The target is a DUF2218 domain-containing protein from Yersiniaceae, or possibly one domain of it: MFNSIAIVETPHAANYLRKLCIHWQQRFTVEFDTKSGTIDFGNGETTHISVTDRSLKICVSAPQKNCVNELEQIVEEHINRFSRKESLFFNWRMSD

The starting design is a 64-residue minibinder: NPPPPFHTAESLRKSHRVKNLLLENYGREEAIRIAREDLEDSERDYGRDSDESKFYRSLLEDLQ

Predicted starting complex, target first:
């Protein structure tokens, strides 16, 4: 199992968590509250998100490294749809 | 017109859960503001008839 983590500085993290979870609950199994959420894409692929007032922490997990890189891109693209008022920096760091 | 393959009970549970989450953490006035803004954003990004927009519209109606 491979993981990658990004910590994104933003005052709007709770909005991104909520919007992303509501978007993906239409298609996938999602559990969330105002502070965190987990999206289960199936096949061992998941995203866990947690927020503070100033940050958005994203952990993507997959059974293969190339799948982790694809999840990073998918999550980043979806969050960027919500961030029209600011530019976000995703400093992805893979954990072996 | 064929019957739609709905998960209506599941969709209602998700809507009820999100409604309660917003009310418990933000109160009614702020929950309505959040839902209204999210609906506007969803209609712009995914269209008025998207599953996301239908979800937010139902949520806003239930909060009001």
């Amino acid at each position: 199992m491979f993981n990658s983590i990004a910590i994104v500085e933003t005052p709007h993290a709770a909005n991104y968590l909520r919007k992303l979870c509501i978007h993906w609950q239409q298609r996938f199994t999602v559990e969330f509250d105002t502070k965190s959420g987990t999206i289960d894409f199936g096949n061992g692929e998941t995203t866990h998100i947690s927020v503070t007032d100033r940050s958005l922490k994203i952990c993507v997990s997959a059974p293969q490294k190339n799948c982790v890189n694809e999840l990073e891109q998918i999550v980043e693209e979806h969050i960027n749809r919500f961030s029209r008022k600011e530019s976000l920096f995703f400093n992805w760091r893979m954990s072996d | 017109n064929p019957p739609p393959p709905f998960h209506t009970a599941e969709s209602l549970r998700k809507s009820h859960r999100v409604k309660n989450l917003l009310l418990e953490n933000y109160g009614r006035e702020e929950a309505i503001r959040i839902a209204r803004e999210d609906l506007e954003d969803s209609e712009r990004d995914y269209g008025r008839d998207s599953d996301e927009s239908k979800f937010y519209r139902s949520l806003l109606e239930d909060l009001q």

The site combines the target's helical residues A14, R18, K19, I22, H23, Q25, Q26, R81 and F82 with strand residues F32 and D33 and loop residues T34, K35 and R84. The binder meets it with three helices. Every structure here is computed, and each mutation's effect is inferred from those models rather than measured. Each trial is compared with the baseline, the best design up to that point. Residues belong to the binder unless marked as the target's.

Trial 1 is Y56F, in helix 3, where the tyrosine rests against target I22. The variant is expected to be a weaker binder. Phenylalanine still meets I22, but other contacts with target K19, Q26 and R27 disappear. The missing hydroxyl may help position the helices, though the local contacts do not show how.

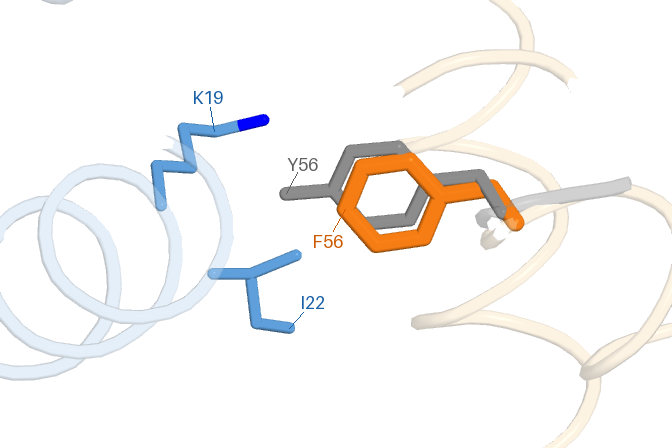
Y56F beside target K19 and I22, with the old side chain gray, the new one orange and target residues blue. Only one of the repeated predictions is pictured each time, with dashes for its possible hydrogen bonds; only those that persist from model to model count as bonds in the text.

Trial 2 makes K14T in helix 1. The lysine lies along target Q25 and hydrogen-bonds to its backbone. Weaker binding is predicted. Threonine finds no steady partner and V18 loses its contact with target F32, suggesting that the long lysine helps hold this helix in place.

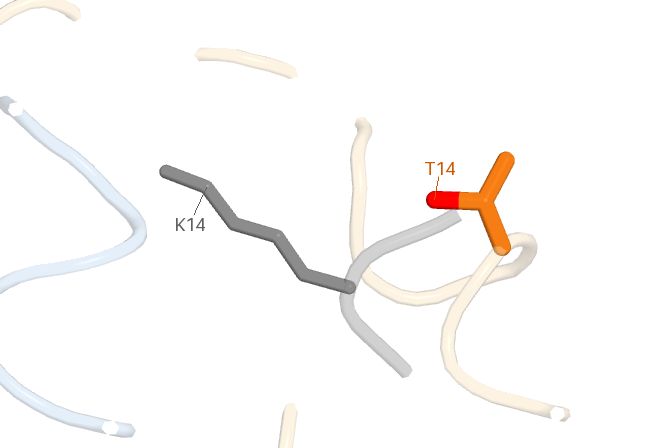
K14T, with the old binder laid onto the new pose and no target residue near enough to draw.

Trial 3 combines L21V/D45E. In helix 1, L21 spans target F32, D33 and T34, while D45 in helix 2 forms a salt bridge with target R84. The pair is expected to bind far more weakly. Valine reaches only D33, glutamate merely grazes target R81, and R17 loses its hydrogen bond to the F32 backbone. Both positions give up contacts, so this trial cannot divide the cost between them.

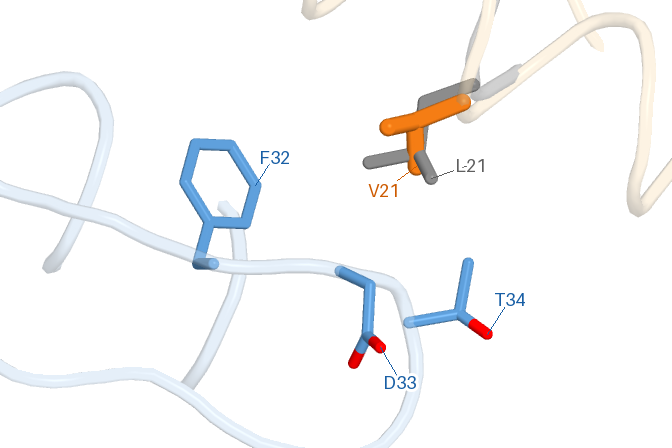
L21V beside target F32, D33 and T34.

Trial 4, L22G, changes a helix 1 leucine that only brushes target R18. The expected result is a much weaker binder, and the model cannot place it reliably. Glycine favors helices poorly and leaves no side chain to fill space, so the likely damage is to the binder's own fold.

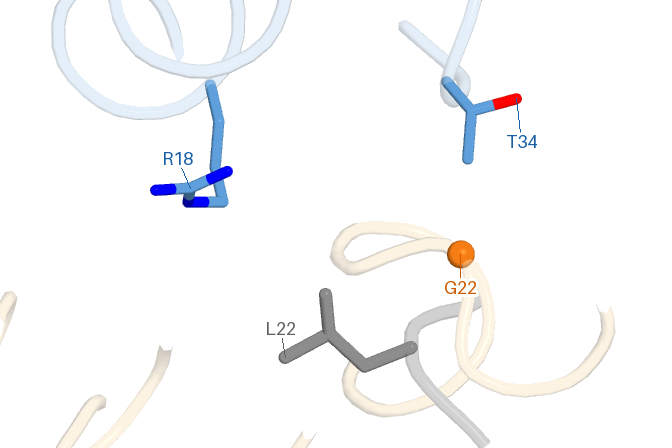
L22G with target R18 and T34.

Trial 5 tests R44M in helix 2, where the arginine sits near another positive charge, target R84. Predicted binding is about the same. Methionine lies against R84 without the repulsion, yet brings no clear gain, perhaps because exposed arginines can bend away from each other. The baseline keeps R44.

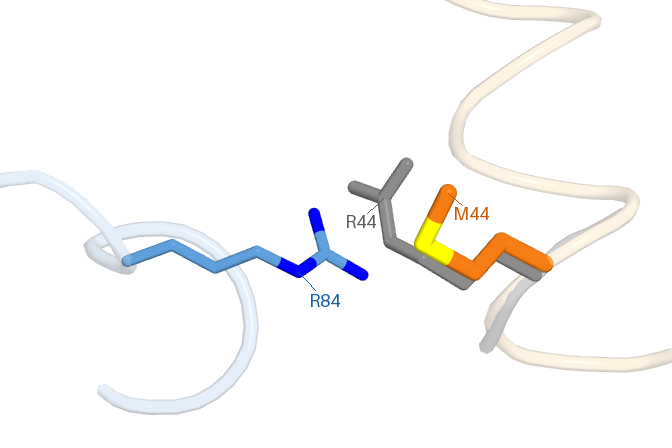
R44M beside target R84.

In trial 6, D41E lengthens a helix 2 acid that pairs with target K19. This design is expected to bind more weakly. Glutamate bridges to both K19 and target R84, but D51 and E52 lose contacts with target Q26, and E52 with R27. The extra length may shift the binder, buying one salt bridge at the expense of helix 3.

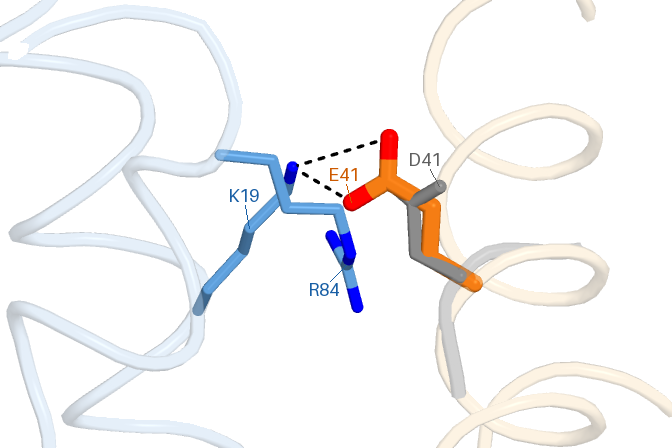
D41E with target K19 and R84.

Trial 7 is D45L, which replaces the aspartate paired with target R84. It is expected to be a stronger binder and becomes the baseline. Leucine settles against target F82, while D41 picks up the salt bridge to R84. The design thus seems to gain a hydrophobic contact while a neighbor takes care of the charge.

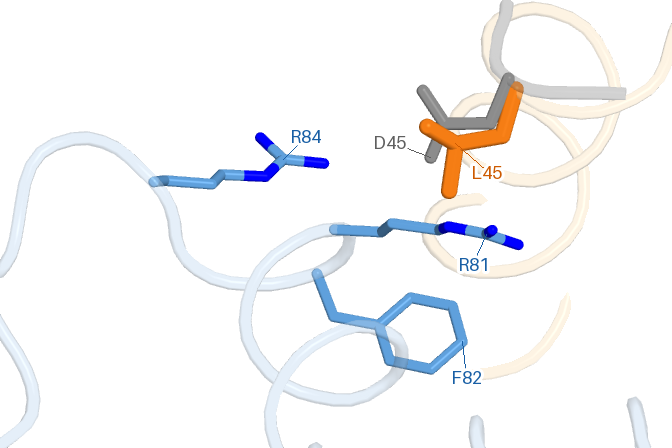
D45L among target R81, F82 and R84.

Trial 8, F55Y, adds a hydroxyl to a helix 3 ring that leans on target I22. The prediction is for a weaker binder. Tyrosine keeps the contact but gains no hydrogen bond to the target. Its hydroxyl may be crowded or partly stripped of water, though the contacts do not settle this.

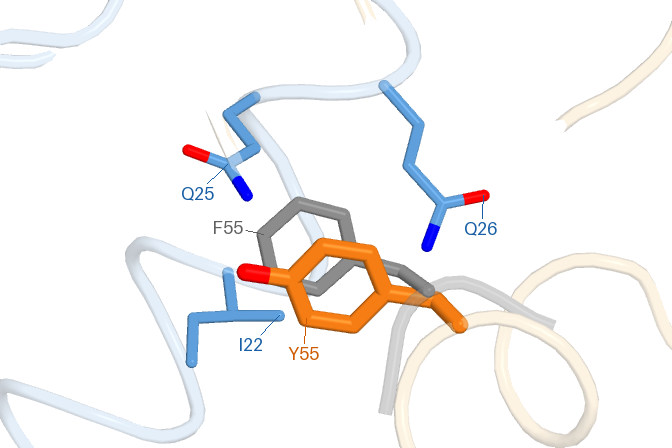
F55Y near target I22, Q25 and Q26.

Trial 9 introduces V18K in helix 1, where valine sits against target F32. Binding is expected to be far weaker. The binder takes a different pose, in which lysine has no steady target contact. A long, charged side chain probably cannot fit where a compact, nonpolar one meets the ring.

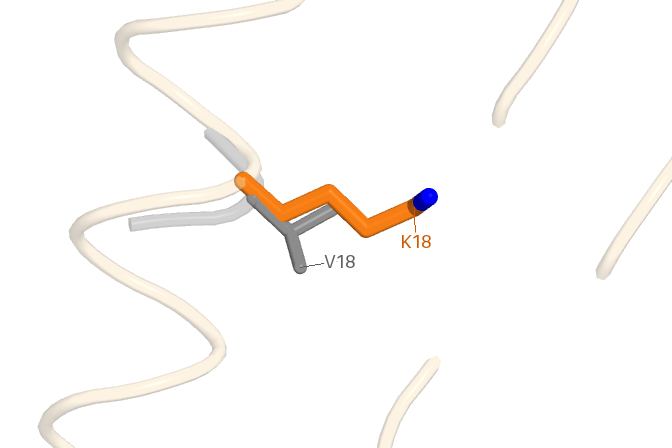
V18K, with the old binder laid onto the new pose and no target residue within drawing range.

Trial 10 makes N25L, at a helix 1 asparagine touching target T34. A much weaker binder is expected, and no dependable pose emerges. With no new contacts to inspect, one can only infer that this spot beside the target's polar loop suits a side chain able to hydrogen-bond.

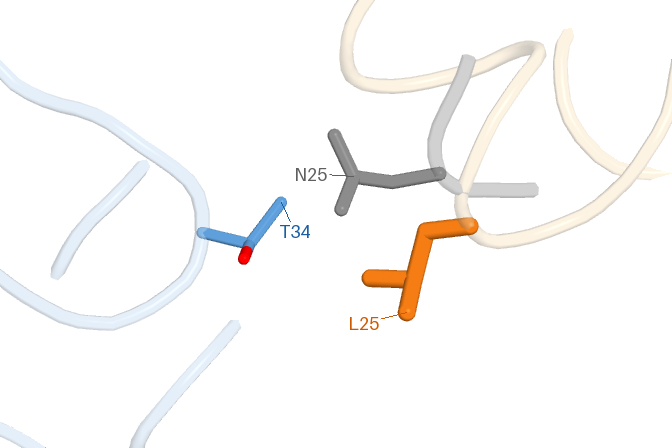
N25L beside target T34.

Trial 11 pairs D51S/E52Q in helix 3. D51 just grazes target Q26, while E52 lies against target H23 and hydrogen-bonds to it. Expected binding changes little, and the baseline stays. Serine still grazes Q26 and glutamine keeps the hydrogen bond, which suggests that neither negative charge is essential.

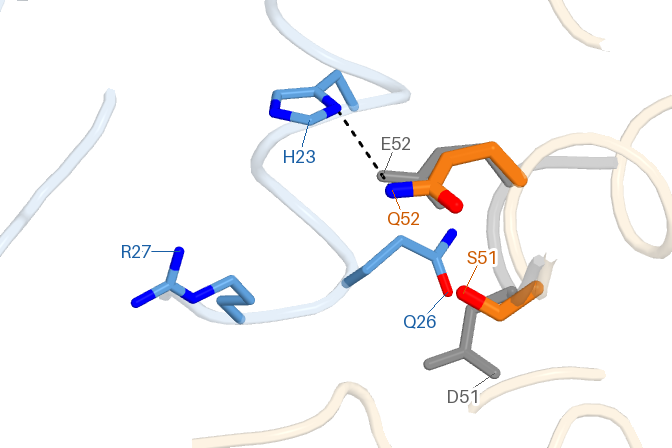
D51S/E52Q with target H23, Q26 and R27.

Trial 12 is K14L/D41S. K14 holds the backbone of target Q25, and D41 bridges target K19 and R84. Together they are predicted to make a far weaker binder. Leucine touches target Q25 and F32 but cannot hydrogen-bond, and serine hardly reaches K19. E37 takes up K19 and N25 bonds to target T34, while L21 loses part of its footing. The lost polar anchors probably outweigh these replacements, but neither mutation can be singled out.

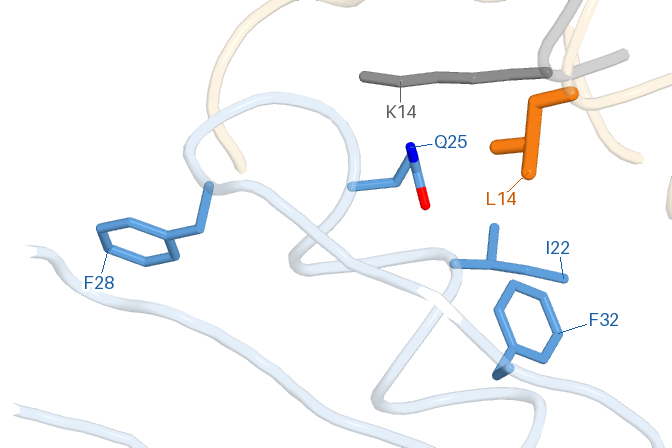
K14L among target I22, Q25, F28 and F32.

Trial 13, E37Q, neutralizes a helix 2 glutamate in only glancing contact with target R84. The variant is expected to bind about as well as the baseline and is not kept. Glutamine has no steady partner, consistent with a position at the fringe of the interface.

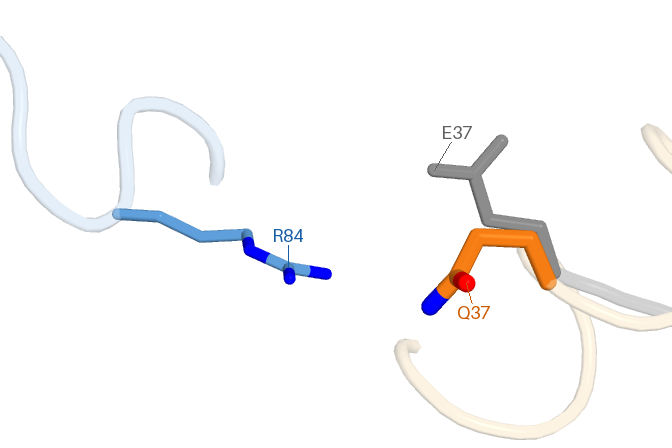
E37Q near target R84.

Trial 14 uses D41K to reverse the charge of the residue bridging target K19 and R84. Predicted binding is much weaker. The pose changes and the lysine makes no lasting target contact. Repulsion from two positive neighbors, on top of the lost salt bridges, is the likely cause.

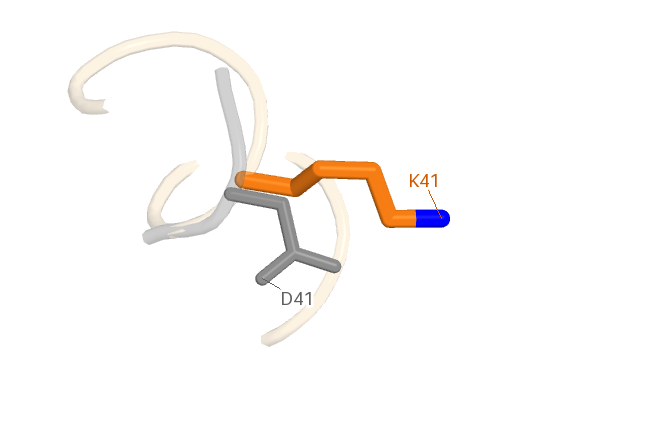
D41K, with the old binder laid onto the new pose and no target residue close enough to show.

In trial 15, E52D shortens the acid that touches and hydrogen-bonds to target H23. A stronger binder is expected, and the mutation joins D45L in the baseline. Aspartate keeps both interactions, and R44 now rests against target R84. The contacts explain little, but a shorter side chain may lose less freedom in making the same bond.

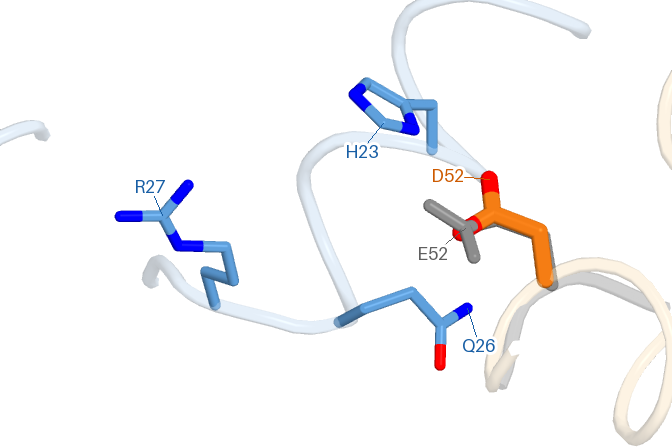
E52D with target H23, Q26 and R27.

Trial 16 tests Y26Q in helix 1, where the tyrosine lies against target T34. This variant is expected to be far weaker as a binder, and its position on the target is uncertain. That is a large effect for a modest contact, so the ring may also brace the binder's own helices.

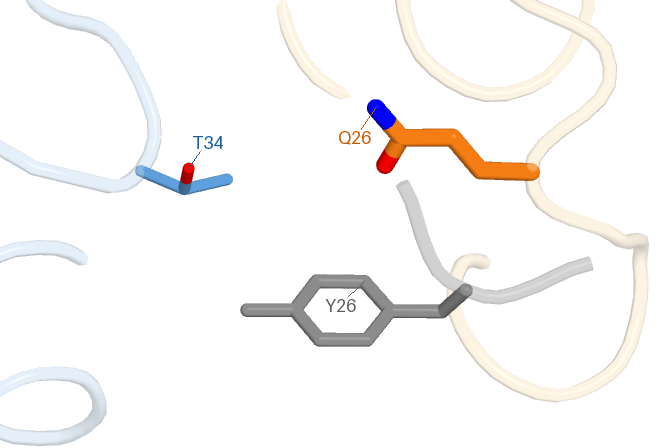
Y26Q near target T34, with the variant laid onto the earlier design's pose.

Trial 17 makes L21V alone, at the leucine spanning target F32, D33 and T34. It is expected to be a weaker binder. Valine again reaches only D33, and its branching near the backbone also suits a helix less well. L21V therefore probably contributed to the drop in trial 3, although the baseline has since changed.

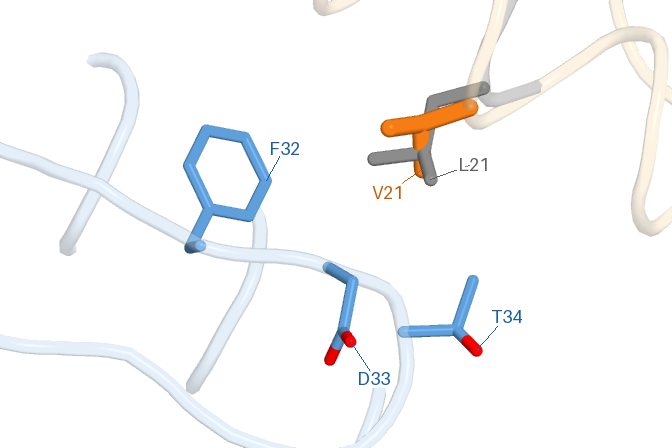
L21V alongside target F32, D33 and T34.

Trial 18 combines S15M/N25E in helix 1. S15 has no steady target partner, and N25 touches target T34. The pair is expected to bind more strongly and becomes the baseline. Glutamate stays against T34, hydrogen-bonds to it and forms a salt bridge with target K35, while L21 loses contact with target F32 and T34, and Y26 with T34. The new polar links are a plausible explanation. Methionine makes no steady target contact, but it could stabilize the helix, so the credit remains undivided.

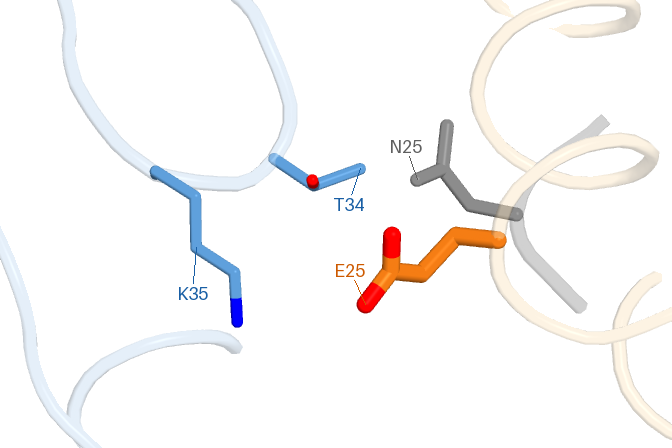
N25E with target T34 and K35.

Trial 19 is F55T, replacing the ring that rests on target I22. The model points to a much weaker binder. Threonine hydrogen-bonds to target Q26 and V18 now touches I22, but these apparently cannot replace the broad nonpolar surface of phenylalanine.

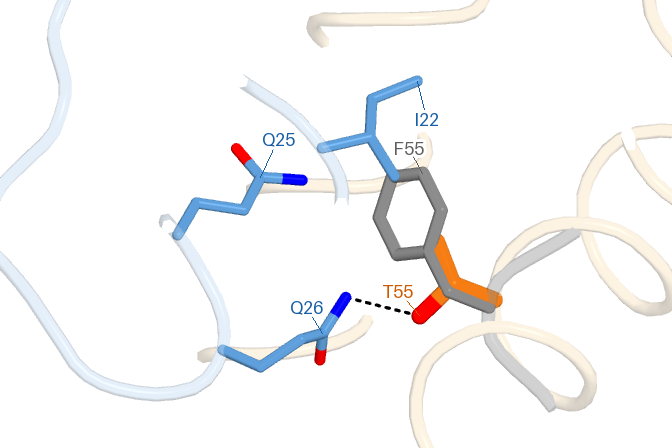
F55T near target I22, Q25 and Q26.

The best design overall comes from trial 18 and carries S15M/N25E/D45L/E52D. It has a confidently modelled interface and is expected to be a far stronger binder than the start: NPPPPFHTAESLRKMHRVKNLLLEEYGREEAIRIAREDLEDSERLYGRDSDDSKFYRSLLEDLQ

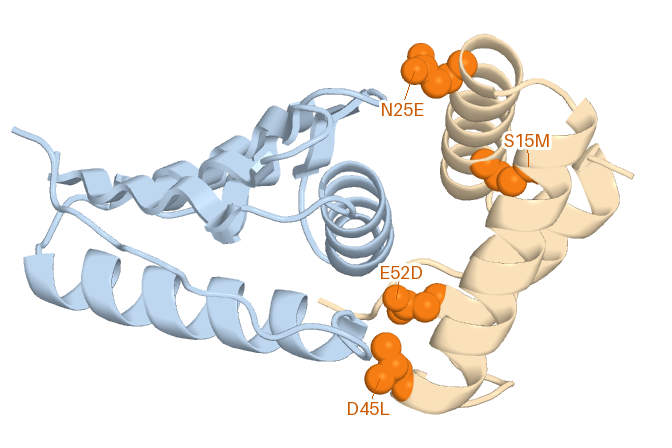
The whole final complex, with the target pale blue, the binder pale orange and side chains that differ from the start as orange spheres.

For this target, the predictions favor nonpolar cover over its hydrophobic side chains: F55 and Y56 on target I22, V18 on target F32, and L45 on target F82 and the neighboring R81. Leucine is preferred to valine at position 21, along the target's strand. L22 and Y26 are worth keeping despite their sparse contacts, possibly because they support the fold.

Around these, the predictions favor well-placed polar side chains. D38 pairs with target R18, D41 with target K19 and R84, and E25 with target T34 and K35. K14 and R17 reach the target's backbone at Q25 and F32, and D52 bonds to target H23. Length matters as well as charge, since aspartate is preferred to glutamate at both 41 and 52. Positions 37, 44 and 51 appear tolerant of the changes tried.

The models argue against lysine at 18 or 41, glycine at 22, leucine at 25, threonine at 14 or 55, and adding or removing a ring hydroxyl at 55 or 56. They also suggest judging each new salt bridge or hydrogen bond by what the rest of the interface gives up to make it.